# Side-chain swaps in a nanobody against a DsrE family protein

The target was a DsrE family protein from Succinivibrio.

Target sequence: MELLIIVKSSACNCVSHNTVKYIVQKAYEEKLNIKGIFFRYDATSITSVEMEKRSDLYGIQKTYTDLYEKYKIPMYVCGGDLQEKGISVESIEKSFTLSGNAELSMMISSCDKVLEL

Starting nanobody: QVQLQESGGGLVQPGGSLRLSCAASGSGFRPYTMGWYRQVPGKERELVATISDRGRTNFADSARGRFTISRGNAKNTVYLQMNNLKPEDTAVYYCWSLVKGDEFSDTWGQGTQVTVSS

Every structure and change in binding that follows was predicted by computation, and none was measured.

## Tyr32Phe

Our first mutant carried Tyr32Phe, in CDR1, where the tyrosine rested against the target's Val89 and Leu98. It was predicted to bind about as well as the starting nanobody, which remained the parent sequence. Phe32 kept only the Val89 contact, so the hydroxyl apparently mattered little.

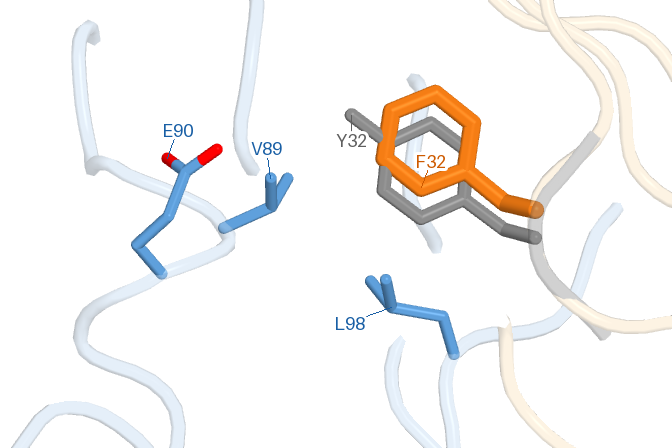
Tyr32Phe beside target Val89, Glu90 and Leu98, with the old side chain gray, the new one orange and target residues blue. In every panel, a dashed line is a polar contact in that particular model; the text goes by what most predictions agree on, which may be fewer bonds.

## Leu98Tyr

In CDR3, the binder's Leu98, which touched the target's Leu98 and Ser99, became tyrosine. Predicted affinity improved, and this mutant became the parent sequence.

Tyr98 lay against target Gly79, Leu98, Ser99 and Gly100 and hydrogen-bonded to the backbone of Gly79, Gly80 and Ser99. Glycines leave the main chain exposed, which probably suited a flat ring tipped with a hydroxyl.

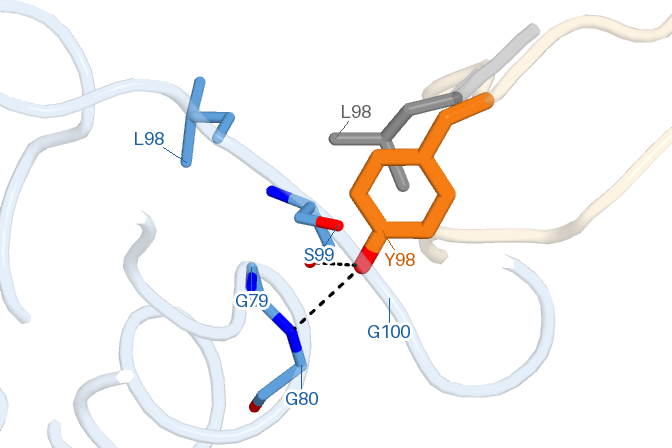
Leu98Tyr among target Gly79, Gly80, Leu98, Ser99 and Gly100.

## Thr33Asn, Tyr98Leu and Lys100Tyr

This mutant combined Thr33Asn in CDR1 with Tyr98Leu and Lys100Tyr in CDR3. Thr33 had bonded to the backbone of target Leu98, Tyr98 had covered the glycine-rich patch, and Lys100 had grazed target Gln83. Computationally, the mutant bound far less favorably than the parent sequence and was dropped.

Asn33 kept the backbone bond and Tyr100 leaned on Gln83, but leucine made none of the tyrosine's hydrogen bonds. That loss was a plausible cause, though this mutant could not separate the swaps.

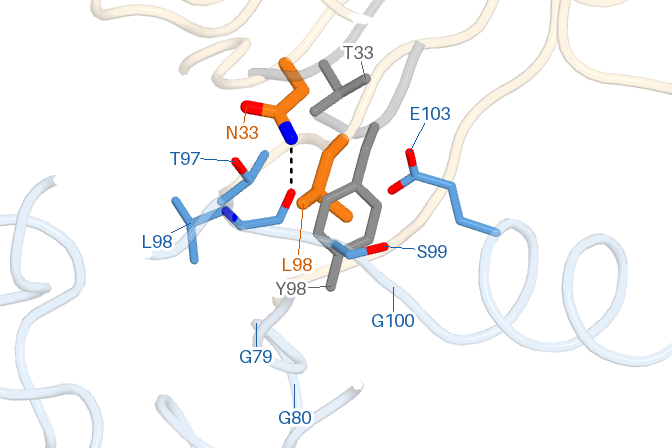
Tyr98Leu and Thr33Asn near target Gly79, Gly80, Leu98 and Glu103.

## Thr33Asn and Asp102Thr

Next, Thr33Asn was paired with Asp102Thr in CDR3. Thr33 had bonded to target Leu98's backbone, while Asp102 had used its own backbone to reach target Gln83. Against the parent sequence, the predicted advantage went to the mutant, and both swaps were carried forward.

Those bonds survived, and Asn33 added packing and a hydrogen bond with target Glu103, although CDR2 lost some contacts. The longer amide may have helped, but neither swap could be credited alone.

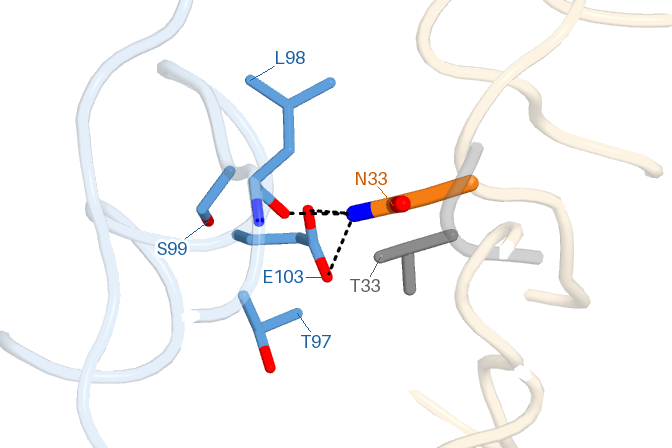
Thr33Asn beside target Thr97, Leu98, Ser99 and Glu103.

## Arg56Leu

Over in CDR2, Arg56 hydrogen-bonded to target Thr97 and the backbone of Lys94 and Ser95. Given Arg56Leu, the mutant was expected to surpass the parent sequence in binding, and it took over that role.

Leu56 simply rested on Ser95, while the binder's Tyr37 gained a bond to target Glu103, and its Arg54 to the backbone of target Glu93. Perhaps arginine's bonds had not repaid the cost of immobilizing a long, well-hydrated side chain.

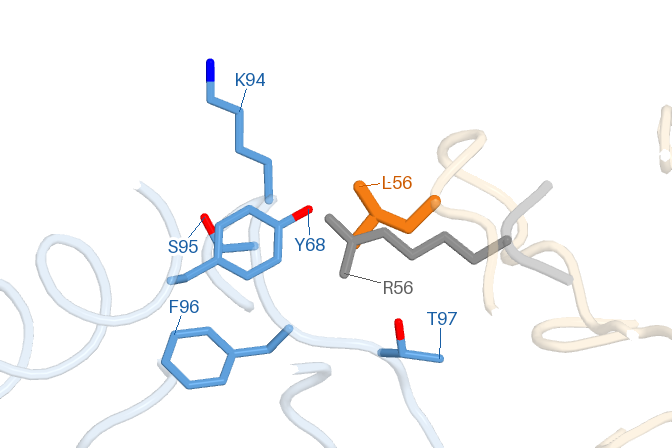
Arg56Leu near target Tyr68, Lys94, Ser95 and Thr97.

## Tyr98Leu

Here Tyr98Leu came alone, removing the ring that bonded to the backbone of target Gly79, Gly80 and Ser99. This binder was predicted to hold the target far more loosely, so tyrosine stayed.

Leucine touched only target Leu98 and Ser99. With the swap isolated, the likeliest explanation was the lost hold on the glycine-rich patch.

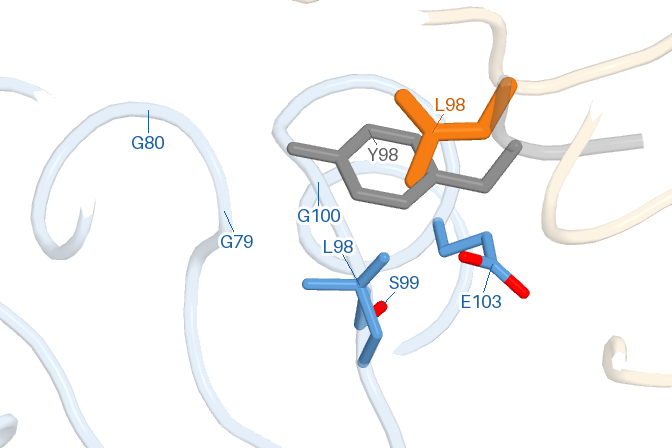
Tyr98Leu among target Gly79, Gly80, Leu98, Ser99 and Gly100.

## Asn33Tyr

Back in CDR1, Asn33Tyr replaced a residue that touched target Thr97 and bonded to target Glu103. Computed affinity was sharply reduced, and the parent sequence stood.

The mutant could not be placed reliably on the target. A bulky ring may have crowded a site that accommodated threonine and asparagine, but no contacts were available to confirm it.

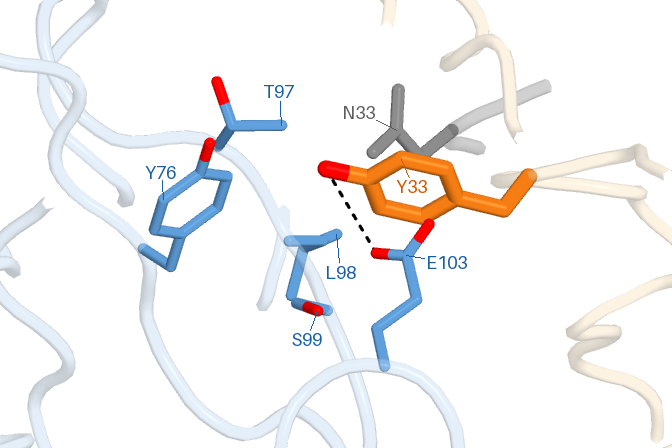
Asn33Tyr near target Tyr76, Thr97, Leu98 and Glu103.

## Tyr32Arg, Leu56Phe and Glu103Arg

Tyr32Arg, Leu56Phe and Glu103Arg changed all three CDRs at once. Tyr32 had contacted target Val89 and Leu98, Leu56 had met target Ser95, and the binder's own Glu103 had brushed target Gln83. In the calculations, this mutant bound much less favorably than the parent sequence and was set aside.

No dependable structure emerged. Added positive charge or altered packing could have been responsible.

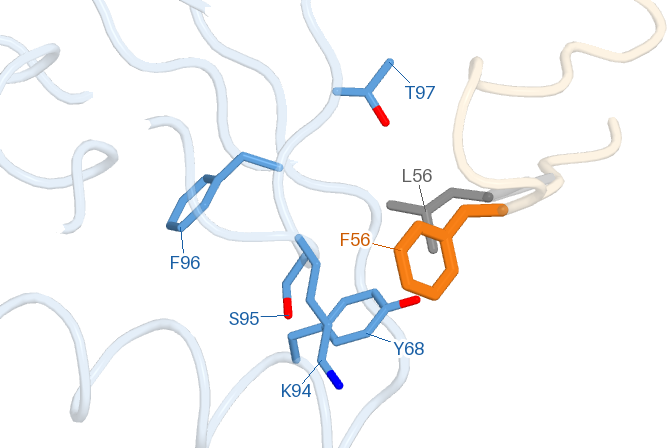
Leu56Phe near target Tyr68, Ser95 and Thr97, with the mutant laid onto the earlier design's pose.

## Arg54Leu

Arg54Leu removed a CDR2 side chain that hydrogen-bonded to the backbone of target Ile92 and Glu93. In predicted binding, the advantage went to the parent sequence by a wide margin, and arginine was retained.

Leu54 lay against target Lys94, and the binder's Asn33, Tyr37 and Leu56 lost contacts too. Notice that the same swap had helped at position 56. At 54, arginine probably anchored the loop to backbone carbonyls, which a hydrocarbon cannot do.

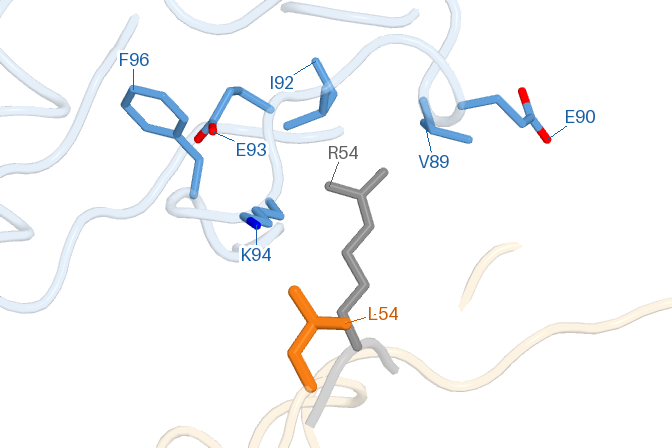
Arg54Leu beside target Ile92, Glu93, Lys94 and Phe96.

## Asn33Asp, Lys100Thr and Phe104Leu

In the parent sequence, Asn33 bonded to target Glu103, Lys100 skimmed target Gln83, and CDR3's Phe104 nestled among target Gly79, Gln83, Val89 and Leu98. Given Asn33Asp, Lys100Thr and Phe104Leu, the mutant was expected to fall far short in binding, and it was discarded.

Its placement was uncertain. Aspartate may have repelled the target's glutamate, and leucine may have underfilled the ring's space, but both ideas remained guesses.

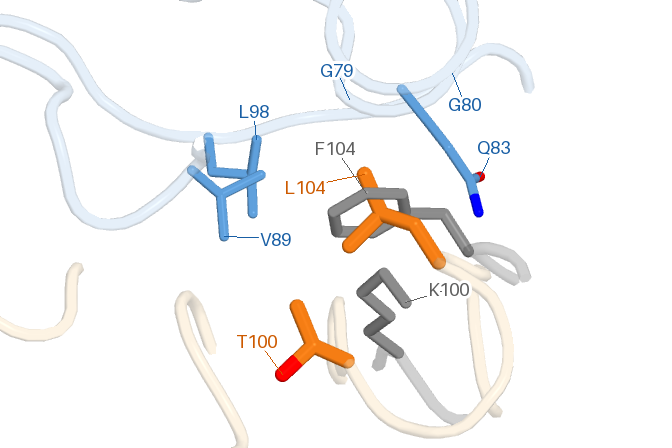
Phe104Leu and Lys100Thr near target Gly79, Gln83, Val89 and Leu98.

## Leu56Ala

Leu56Ala trimmed the CDR2 side chain resting on target Ser95. The modelled binder held the target more loosely, so leucine stayed.

Ala56 made only glancing contact with target Thr97. This suggested that leucine had offered useful bulk, beyond merely replacing arginine.

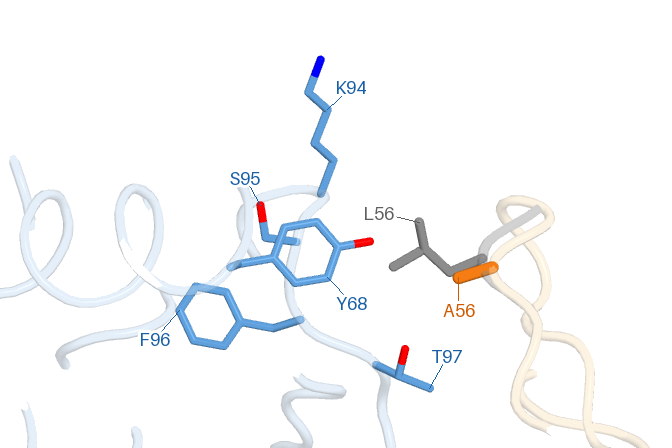
Leu56Ala near target Tyr68, Ser95 and Thr97.

## Tyr98Leu and Thr102Asp

Tyr98Leu and Thr102Asp restored two original CDR3 residues. Tyr98 had occupied the glycine-rich patch, and Thr102's backbone had bonded to target Gln83. Predicted affinity fell steeply, and neither swap was kept.

Asp102 preserved its backbone bond, whereas leucine again reached only target Leu98 and Ser99. Since Tyr98Leu alone had been very costly, it probably explained most of this.

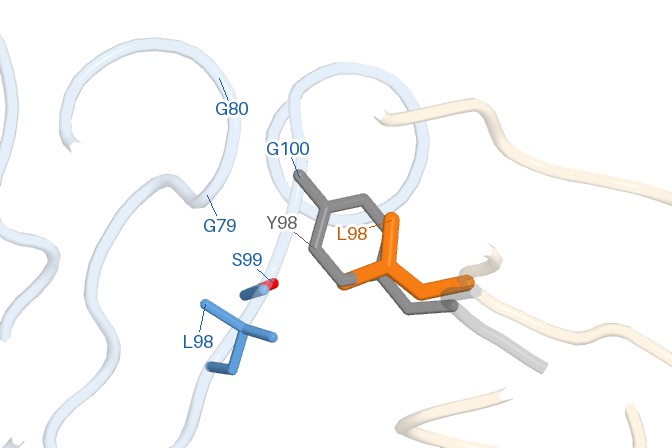
Tyr98Leu beside target Gly79, Gly80, Leu98, Ser99 and Gly100.

## Asn33Thr, Thr102Asp and Glu103Tyr

This mutant joined two reversions, Asn33Thr and Thr102Asp, with Glu103Tyr in CDR3. Asn33 had engaged target Thr97 and Glu103. Thr102 had bonded to target Gln83, which the binder's Glu103 scarcely reached. Computationally, the mutant bound favorably compared with the parent sequence and replaced it.

All three new residues hardly met the target, but the nanobody shifted. Its framework Leu47 now touched target Ala102 and Met106, and its Thr50 bonded to target Glu103, while its Arg30 lost a salt bridge to target Glu90. The gain may have come from this repositioning, which the swapped residues' own contacts did not explain.

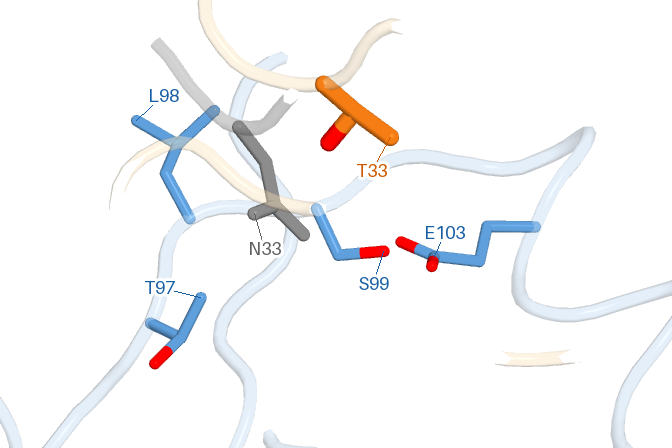
Asn33Thr near target Thr97, Leu98, Ser99 and Glu103.

## Asn58Thr and Phe104Tyr

Then came Asn58Thr with Phe104Tyr. In CDR2, Asn58 had bonded to target Lys35, Tyr76 and Glu103 and touched Met107, while Phe104 had sat against target Gly79, Gln83, Val89 and Leu98. The predicted binding advantage lay heavily with the parent sequence, which was kept.

Thr58 only brushed target Pro74 and Tyr76, Tyr104 lost Val89, and the binder moved, giving up the contacts Leu47 and Thr50 had gained. Threonine may have been too short, or the ring's new hydroxyl unwelcome beside nonpolar residues.

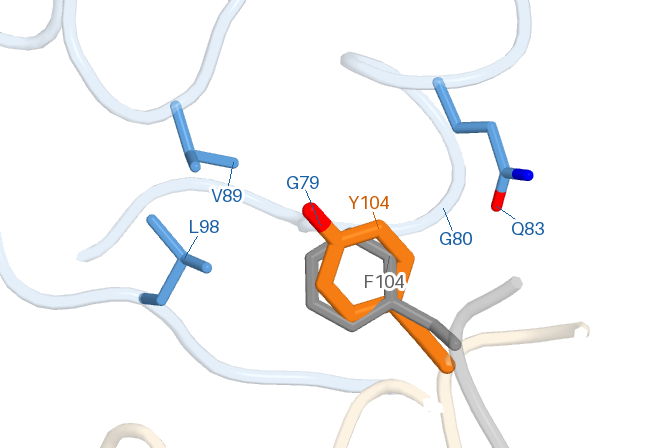
Phe104Tyr among target Gly79, Gln83, Val89 and Leu98.

## Tyr98His

In the parent sequence, Tyr98 now bonded to target Gly80's backbone and lay on target Ser99 and Gly100. Given Tyr98His, the mutant was expected to fall far short in binding, and it was not adopted.

His98 contacted target Leu98, Ser99 and Glu103, even bonding to that glutamate, but missed the glycines. Apparently a polar ring was not enough without tyrosine's reach.

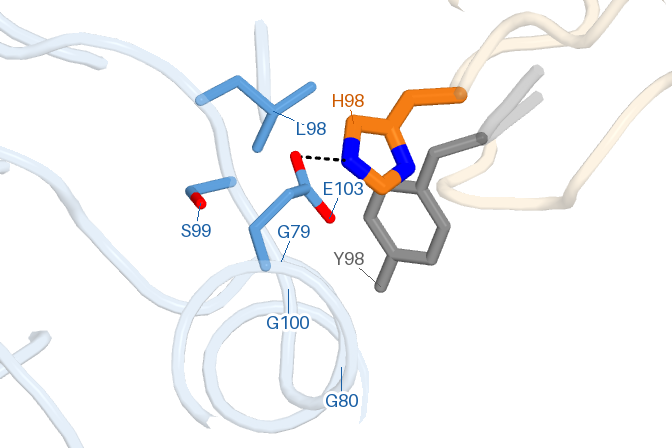
Tyr98His near target Gly80, Ser99, Gly100 and Glu103.

## Arg54Leu and Leu56Met

Arg54Leu and Leu56Met both altered CDR2. Arg54 had bonded to the backbone of target Lys94 and Phe96, and Leu56 had touched target Tyr76 and Thr97. This binder was predicted to grip far more loosely, leaving the parent sequence in place.

Leu54 touched Lys94 without bonding, Met56 met target Tyr68 and Ser95, and the nanobody shifted, losing contacts at Leu47 and Thr50. Arg54Leu was the likelier culprit, having been costly alone, while methionine's share remained unknown.

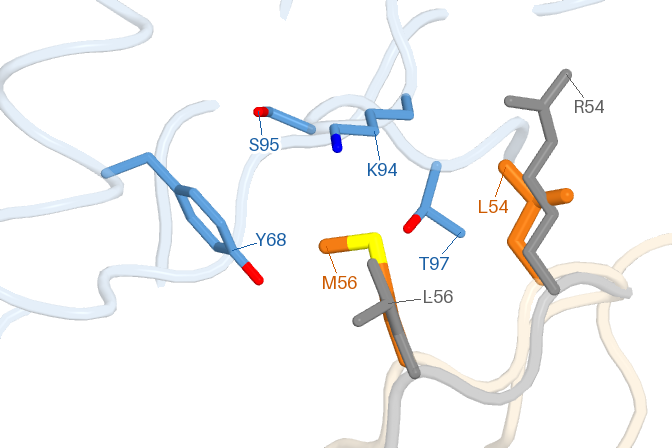
Leu56Met and Arg54Leu near target Tyr68, Lys94, Ser95 and Thr97, with the old binder laid onto the new pose.

## Arg56Leu, Leu98Tyr and Glu103Tyr together

The best design was the mutant made by Asn33Thr, Thr102Asp and Glu103Tyr. It differed from the start only by Arg56Leu, Leu98Tyr and Glu103Tyr, yet was predicted to bind far better, with a confidently modelled interface.

Final sequence: QVQLQESGGGLVQPGGSLRLSCAASGSGFRPYTMGWYRQVPGKERELVATISDRGLTNFADSARGRFTISRGNAKNTVYLQMNNLKPEDTAVYYCWSYVKGDYFSDTWGQGTQVTVSS

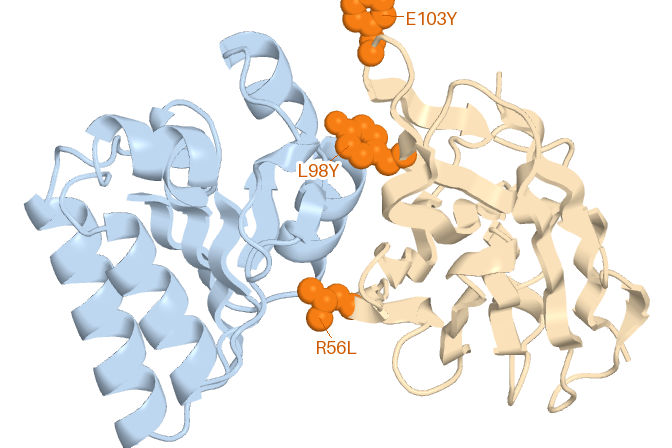
The whole final complex, with the target pale blue, the binder pale orange and side chains that differ from the start as orange spheres.

So what did this target want? Most clearly, the predictions favored binder side chains that reached its exposed backbone: tyrosine at 98 for the glycine-rich patch, and arginine at 54 for the loop around target Lys94. At binder position 56, they preferred leucine's moderate, nonpolar bulk to arginine or alanine.

The modelled interface also used the binder's aromatic Phe104 against target Val89 and Leu98, its polar Thr50 and Asn58 at target Glu103, and its hydrophobic Leu47 on target Met106, though none was tested alone. Binder position 32 accepted either tyrosine or phenylalanine early on.

The predictions argued against leucine or histidine at binder position 98, leucine at 54 and a bulky ring at 33. They also favored judging the whole interface, since swaps at its very edge could reposition the nanobody.